Biochemist: The target is the flagellar FliJ protein from Derxia: MAQSRMTGIPNAAAFSHLIERAADERDNAARALANASLLRDDSRNKVEMLETYRRDYLQRMRDGMERVDGPGALAQFGAFVAKLEGAIKQQTEDYAFREQVVAKARAIVLEAERKLRSLETYVARKEAIADLKAARRESKLNDEFAQRIAMTRLAAAGDHA

The starting minibinder is: MTEEEKRAAYEEAAEELREALEAYLEDGSGGDDFSDYTRPELEMMLKILDRFSGYEAYQIFFA

The two are predicted to dock like this:
């Protein structure tokens, strides 16, 4: 009894709310993906920068090797290279982690898009069925009016004769 | 100390290190602190301080 009075609210209005929530969720997921992508790109740039620094440093030391004065200088050279190589290893691991975060964020976007399309497809089907019912009713009414007009004209034609 | 307070402390320390490095590379100020490094190493440290967070830079140099 109480639900019968509440069914005056169209099902389309209820699904419009669900579609809006699904679209908001998709938009939030898309923003999270964009942020994860920016952090992943920043991490990649840091790896490339550190690799460039290591390459440049090795070149400078190679160009200056003819002036190396003994094992102390060679040992200090190796210690600094080790720091750069450690930094590169750590940043490369961070990049791999960031790539995993992007992959997870992308999967969430895809799931949110799938949910939204499913709701939209359902609403479109319900609307198509309603349109078919309305068209059948209109066609039936038009046929009834045409038959009455034809019968009226047949009666009128008899009078003109 | 919260993680944000730690991060801020590292950023402050990194800024102080940048200023000290710039002064040393300009005229040798604070030479005892940096005498164990070559000029290319100090220049690289300054570039890393420009591009990395203070915490990251300190982990590279002093971990």
């Amino acid at each position: 009894m109480a639900q019968s009075r509440m069914t005056g609210i169209p099902n389309a209005a209820a699904f419009s709310h669900l579609i809006e929530r699904a679209a908001d969720e998709r938009d939030n997921a898309a923003r999270a993906l964009a942020n994860a992508s920016l952090l992943r790109d920043d991490s990649r740039n840091k790896v490339e920068m550190l690799e460039t620094y290591r390459r440049d440093y090795l070149q400078r030391m190679r160009d200056g090797m003819e002036r190396v004065d003994g094992p102390g200088a060679l040992a200090q050279f190796g210690a600094f290279v080790a720091k750069l190589e450690g930094a590169i290893k750590q940043q490369t691991e961070d990049y791999a982690f960031r790539e995993q975060v992007v992959a997870k964020a992308r999967a969430i976007v895809l799931e949110a898009e799938r949910k939204l399309r499913s709701l939209e497809t359902y609403v479109a089907r319900k609307e198509a069925i309603a349109d078919l019912k309305a068209a059948r009713r209109e066609s039936k009414l038009n046929d009834e009016f045409a038959q009455r007009i034809a019968m009226t004209r047949l009666a009128a034609a008899g009078d003109h004769a | 100390m919260t993680e944000e307070e730690k991060r801020a402390a590292y950023e402050e320390a990194a800024e102080e290190l940048r200023e000290a490095l710039e002064a040393y590379l300009e005229d040798g100020s604070g030479g005892d602190d940096f005498s164990d490094y070559t000029r290319p190493e100090l220049e690289m440290m300054l570039k890393i301080l420009d591009r990395f967070s203070g915490y990251e830079a300190y982990q590279i140099f002093f971990a």

Structural biologist: Every structure and binding outcome here comes from prediction, and none from measurement.

Biochemist: Does the binder variant with M44E and I60Q retain, exceed or fall short of the starting design's binding?

Structural biologist: It is predicted to fall short, so the starting design remains our template. Binder M44, in helix 2, lies against target Y53, Y57, F80 and L84, while binder I60, in helix 3, meets target A87. The variant cannot be placed reliably. Burying a charge among aromatic rings is probably costly, but either edit could be responsible.

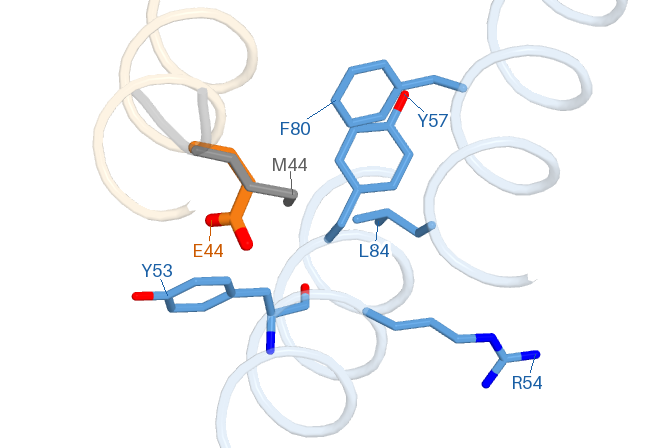
M44E, laid onto the earlier design's pose near target Y53, Y57, F80 and L84, with the old side chain gray, the new one orange and target residues blue. Dashes in these pictures mark polar contacts in a single prediction; the text goes by what most predictions agree on, which may be fewer bonds.

Biochemist: Is Y37R a gain-of-affinity edit?

Structural biologist: No, it reduces predicted affinity. Binder loop residue Y37 only grazes target Q76 and K83, and with arginine the binding arrangement becomes uncertain. A positive charge near that lysine may be unwelcome.

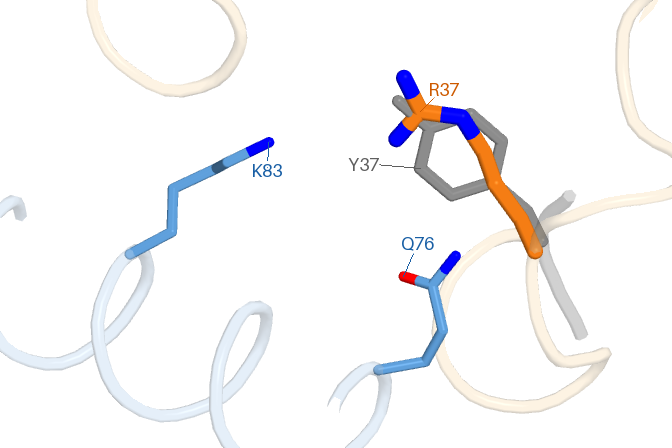
Y37R beside target Q76 and K83.

Biochemist: Which way do Y37W and M44L together shift affinity?

Structural biologist: Neither way in the prediction, so the template stays. Binder W37 rests against target F80 and K83, and binder F52 picks up target M49. Binder L44 keeps target Y53, F80 and L84 but loses Y57. Gains and losses may cancel.

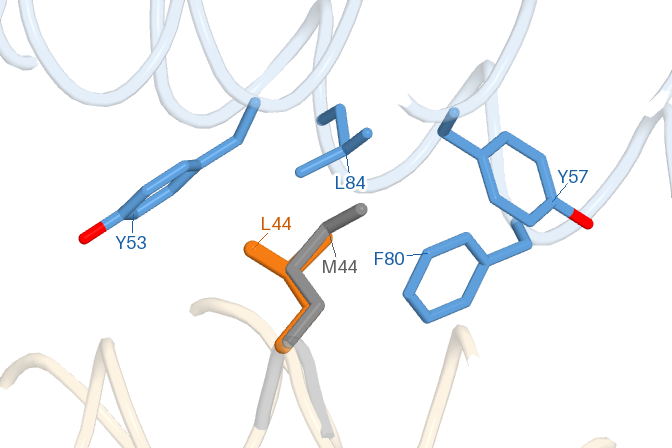
M44L among target Y53, Y57, F80 and L84.

Biochemist: Does K47V match, beat or trail the template?

Structural biologist: It trails in predicted binding. Binder K47, in helix 2, lies along target Y53, and the valine variant has no dependable placement. Lysine's long hydrocarbon stem may cover the ring in a way that short valine cannot.

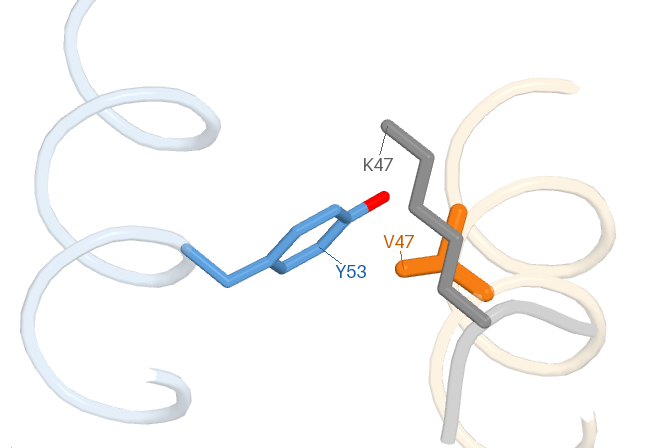
K47V beside target Y53.

Biochemist: Does P40F bring a gain in affinity?

Structural biologist: Yes, predicted affinity improves, and this becomes the template. In binder helix 2, P40 touches only target R60, whereas F40 reaches target D56, Y57 and R60. The ring's broader coverage apparently outweighs the loss of binder E43's salt bridge to target R60.

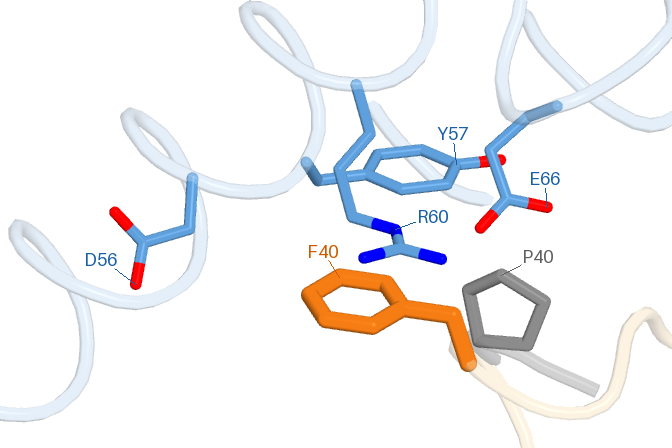
P40F with target D56, Y57, R60 and E66.

Biochemist: Predict the direction in which M44I shifts affinity.

Structural biologist: Upward; computed affinity rises, and I44 joins F40 in the template. Isoleucine keeps target Y53, Y57 and F80 but gives up L84. A compact hydrophobic side chain may fit these rings better than flexible methionine, and unlike the earlier leucine, it holds on to target Y57.

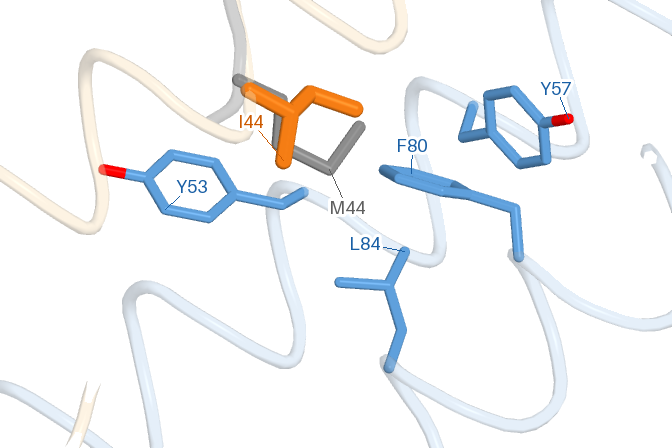
M44I among target Y53, Y57, F80 and L84.

Biochemist: Does Y37F retain, exceed or fall short of the template's binding?

Structural biologist: It is predicted to fall far short. Both rings merely brush target Q76, so the contacts don't explain the drop. Phenylalanine lacks the hydrogen-bonding group that tyrosine and tryptophan carry on their rings, but a role for that group is only a guess.

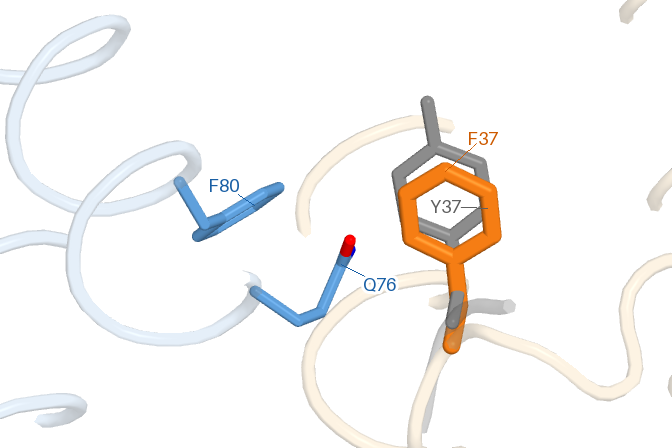
Y37F near target Q76 and F80.

Biochemist: Do R51Q and E56Q together improve affinity?

Structural biologist: No, they reduce modelled affinity. In this template, binder R51 in helix 2 forms a salt bridge with target D42 and hydrogen bonds with its backbone and with target N45. It also lies against target M49 and the like-charged K46. Glutamine keeps only M49. In binder helix 3, E56Q trades a salt bridge with target K46 for a hydrogen bond to target Q91. Either lost charge pair could matter.

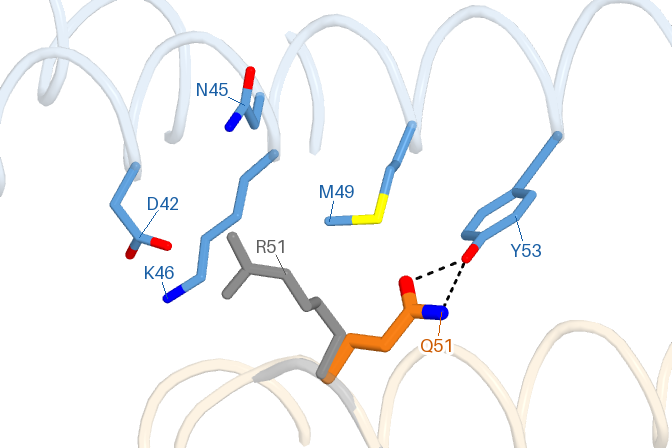
R51Q with target D42, N45, K46 and M49.

Biochemist: Where do D36G and R51N move affinity?

Structural biologist: Upward in the prediction, and both enter the template. Binder loop residue D36 only skims target Q76 by this stage, whereas G36 restores a backbone hydrogen bond to it, perhaps through added flexibility. Binder N51 keeps only target M49, as glutamine did. Neither edit can take sole credit, but arginine's polar contacts look dispensable, which casts suspicion on E56Q in the previous variant.

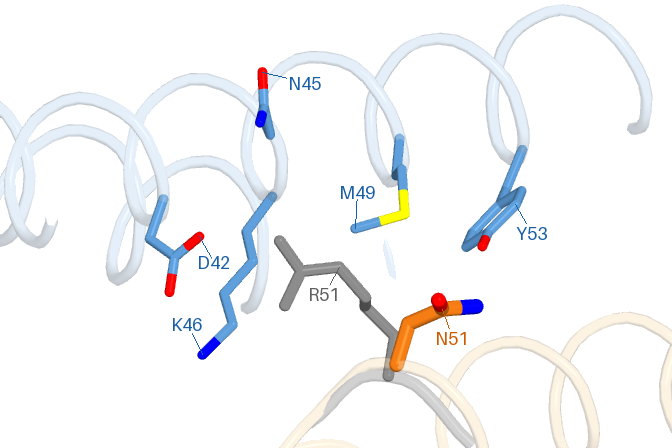
R51N with target D42, N45, K46 and M49.

Biochemist: How does G31H compare with the template?

Structural biologist: It retains predicted binding and isn't carried forward. This binder loop position makes no lasting contact with the target as either residue.

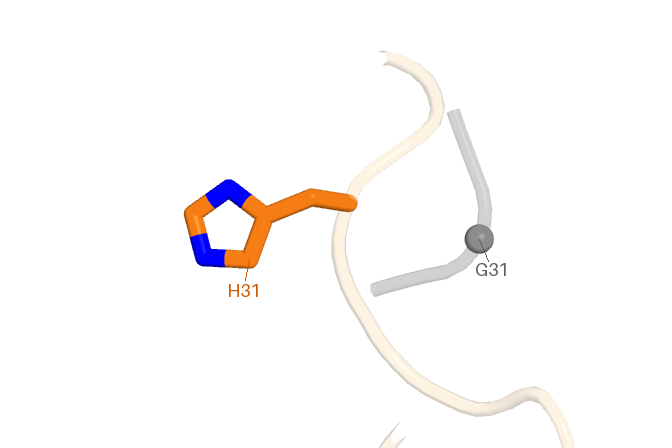
G31H, with no target residue close enough to draw.

Biochemist: Is S53T a gain-of-affinity edit?

Structural biologist: No, computed affinity is about unchanged, and so the template stays. Binder loop residue S53 has no stable target partner, and threonine just grazes target K46, presumably too lightly to matter.

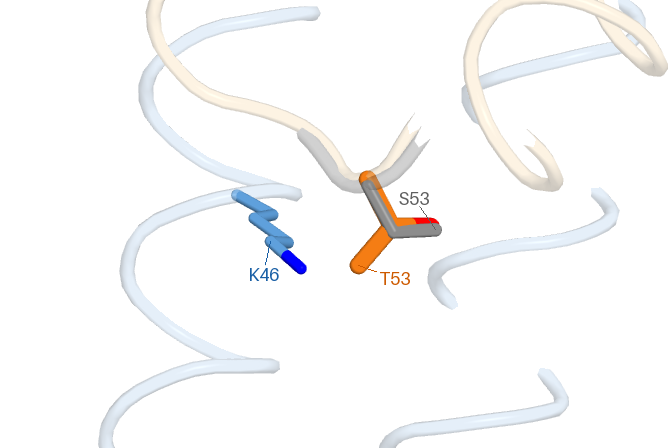
S53T near target K46.

Biochemist: Which way do A23E and G31H shift affinity?

Structural biologist: Neither way, as modelled, so they aren't kept. Binder position 23, in helix 1, and position 31 lack steady target contacts before and after. Binder Y37 settles against target Q76, without evident benefit.

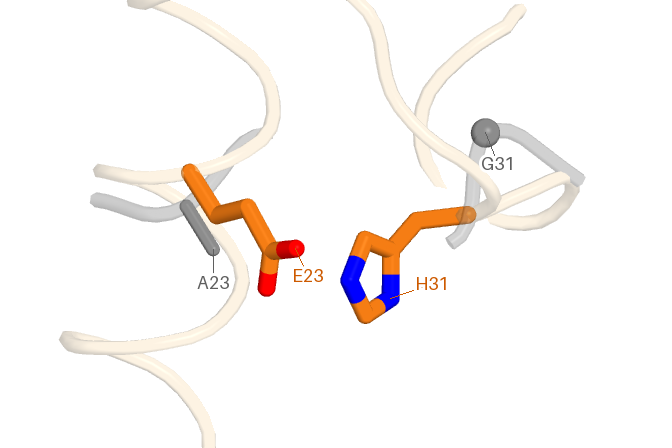
A23E and G31H, with no target residue near enough to show.

Biochemist: Does E22L with S53T match, beat or trail the template?

Structural biologist: It is expected to match it, and the template stands. Replacing a charge with leucine in binder helix 1 creates no target contact, and binder T53 finds no steady partner here.

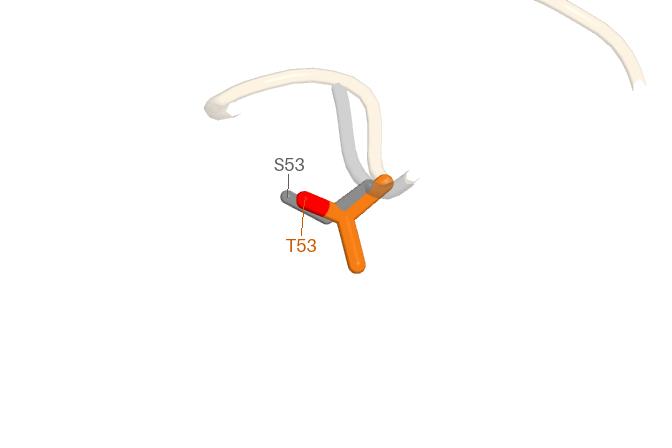
S53T, with no target residue within drawing range.

Biochemist: Is A20K with S53T a gain in affinity?

Structural biologist: No, predicted affinity stays level, and neither is adopted. Like the residues they replace, the lysine in binder helix 1 and the loop threonine don't consistently engage the target.

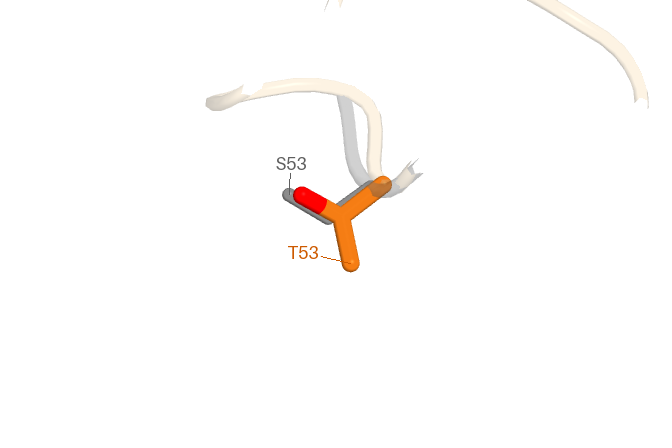
S53T, without any target residue close enough to appear.

Biochemist: Predict the direction for G31H combined with S53T.

Structural biologist: Neither direction; expected affinity holds, as does the template. Binder H31 has no regular partner and binder T53 brushes target K46, just as each does alone.

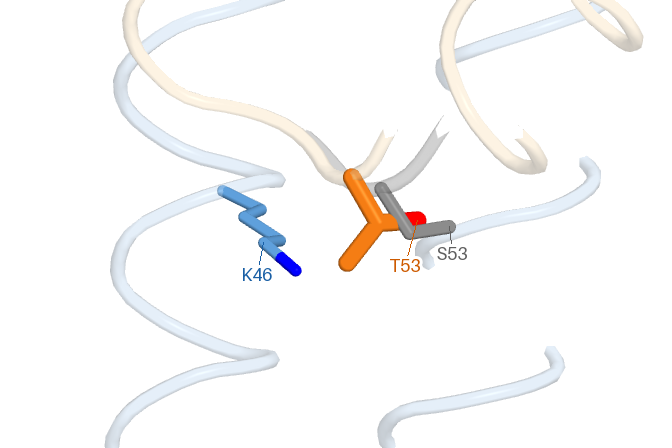
S53T beside target K46.

Biochemist: Does A14V retain, exceed or fall short of the template's binding?

Structural biologist: It falls short in the prediction. Neither residue at this site in binder helix 1 steadily touches the target, yet binder F61 loses its packing against target F80 and its backbone hydrogen bond to target K83. The bulkier valine may shift how the binder's helices sit together.

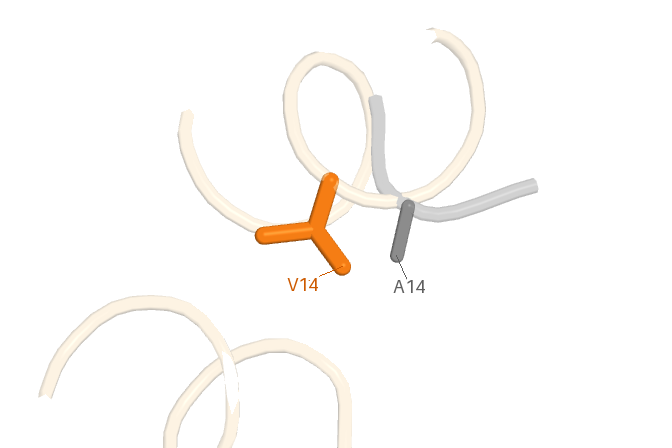
A14V, with no target residue near enough to draw.

Biochemist: Does F52H raise affinity?

Structural biologist: No, it sharply reduces predicted affinity. Binder loop residue F52 sits against target K46 and L50, and so does histidine, so the partners alone don't explain it. A smaller, more polar ring probably suits the leucine and the lysine's stem less well.

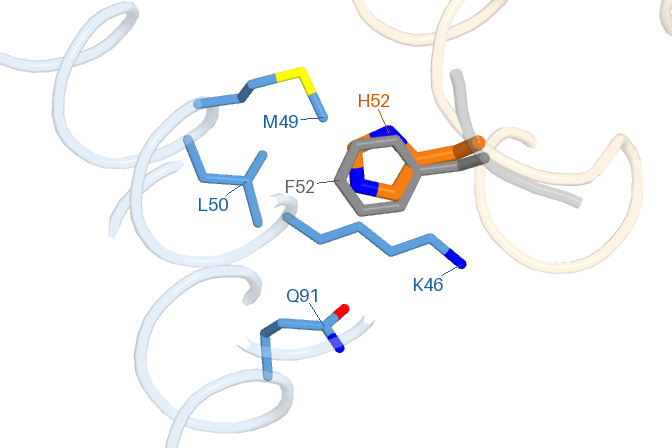
F52H with target K46, M49, L50 and Q91.

Biochemist: Which design comes out best overall?

Structural biologist: The template carrying D36G, P40F, M44I and R51N. It is predicted to bind far better than the start, with a confidently modelled interface. Its sequence is: MTEEEKRAAYEEAAEELREALEAYLEDGSGGDDFSGYTRFELEIMLKILDNFSGYEAYQIFFA

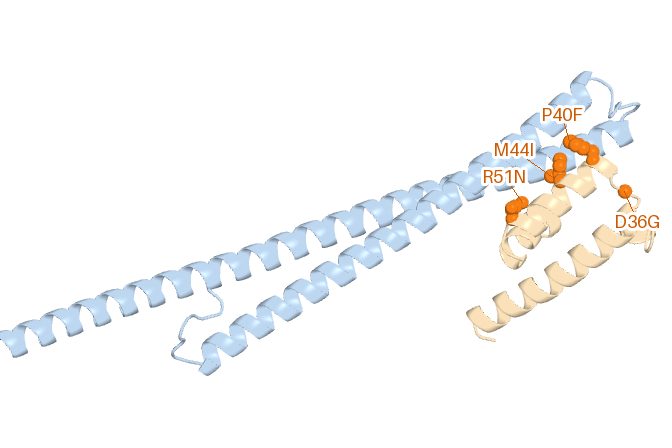
The whole final complex, with the target pale blue, the binder pale orange and side chains that differ from the start as orange spheres.

Biochemist: So what does this target want from a binder?

Structural biologist: The predictions favor a largely hydrophobic face on binder helix 2, covering target L50, Y53, Y57 and F80. On the binder, that means an aromatic ring at 40, isoleucine at 44 and a long side chain such as lysine at 47, supported by M45 and I48. Binder E41 adds a hydrogen bond to target Y57.

Around that face, they favor binder F52 against target K46 and L50, and probably an acid at binder 56 to pair with target K46. Binder I60 covers target A87, and binder F61 meets target F80 and K83. Glycine at binder 36 and asparagine at 51 are favored as a pair, and tyrosine is worth keeping at 37 despite its light contact.

On the binder, the predictions argue most strongly against histidine at 52 and phenylalanine at 37. They also disfavor arginine at 37, valine at 14 or 47, and making 44 and 60 polar together. The edits at 20, 22, 23, 31 and 53, which hardly reach the target if at all, offer no predicted gain.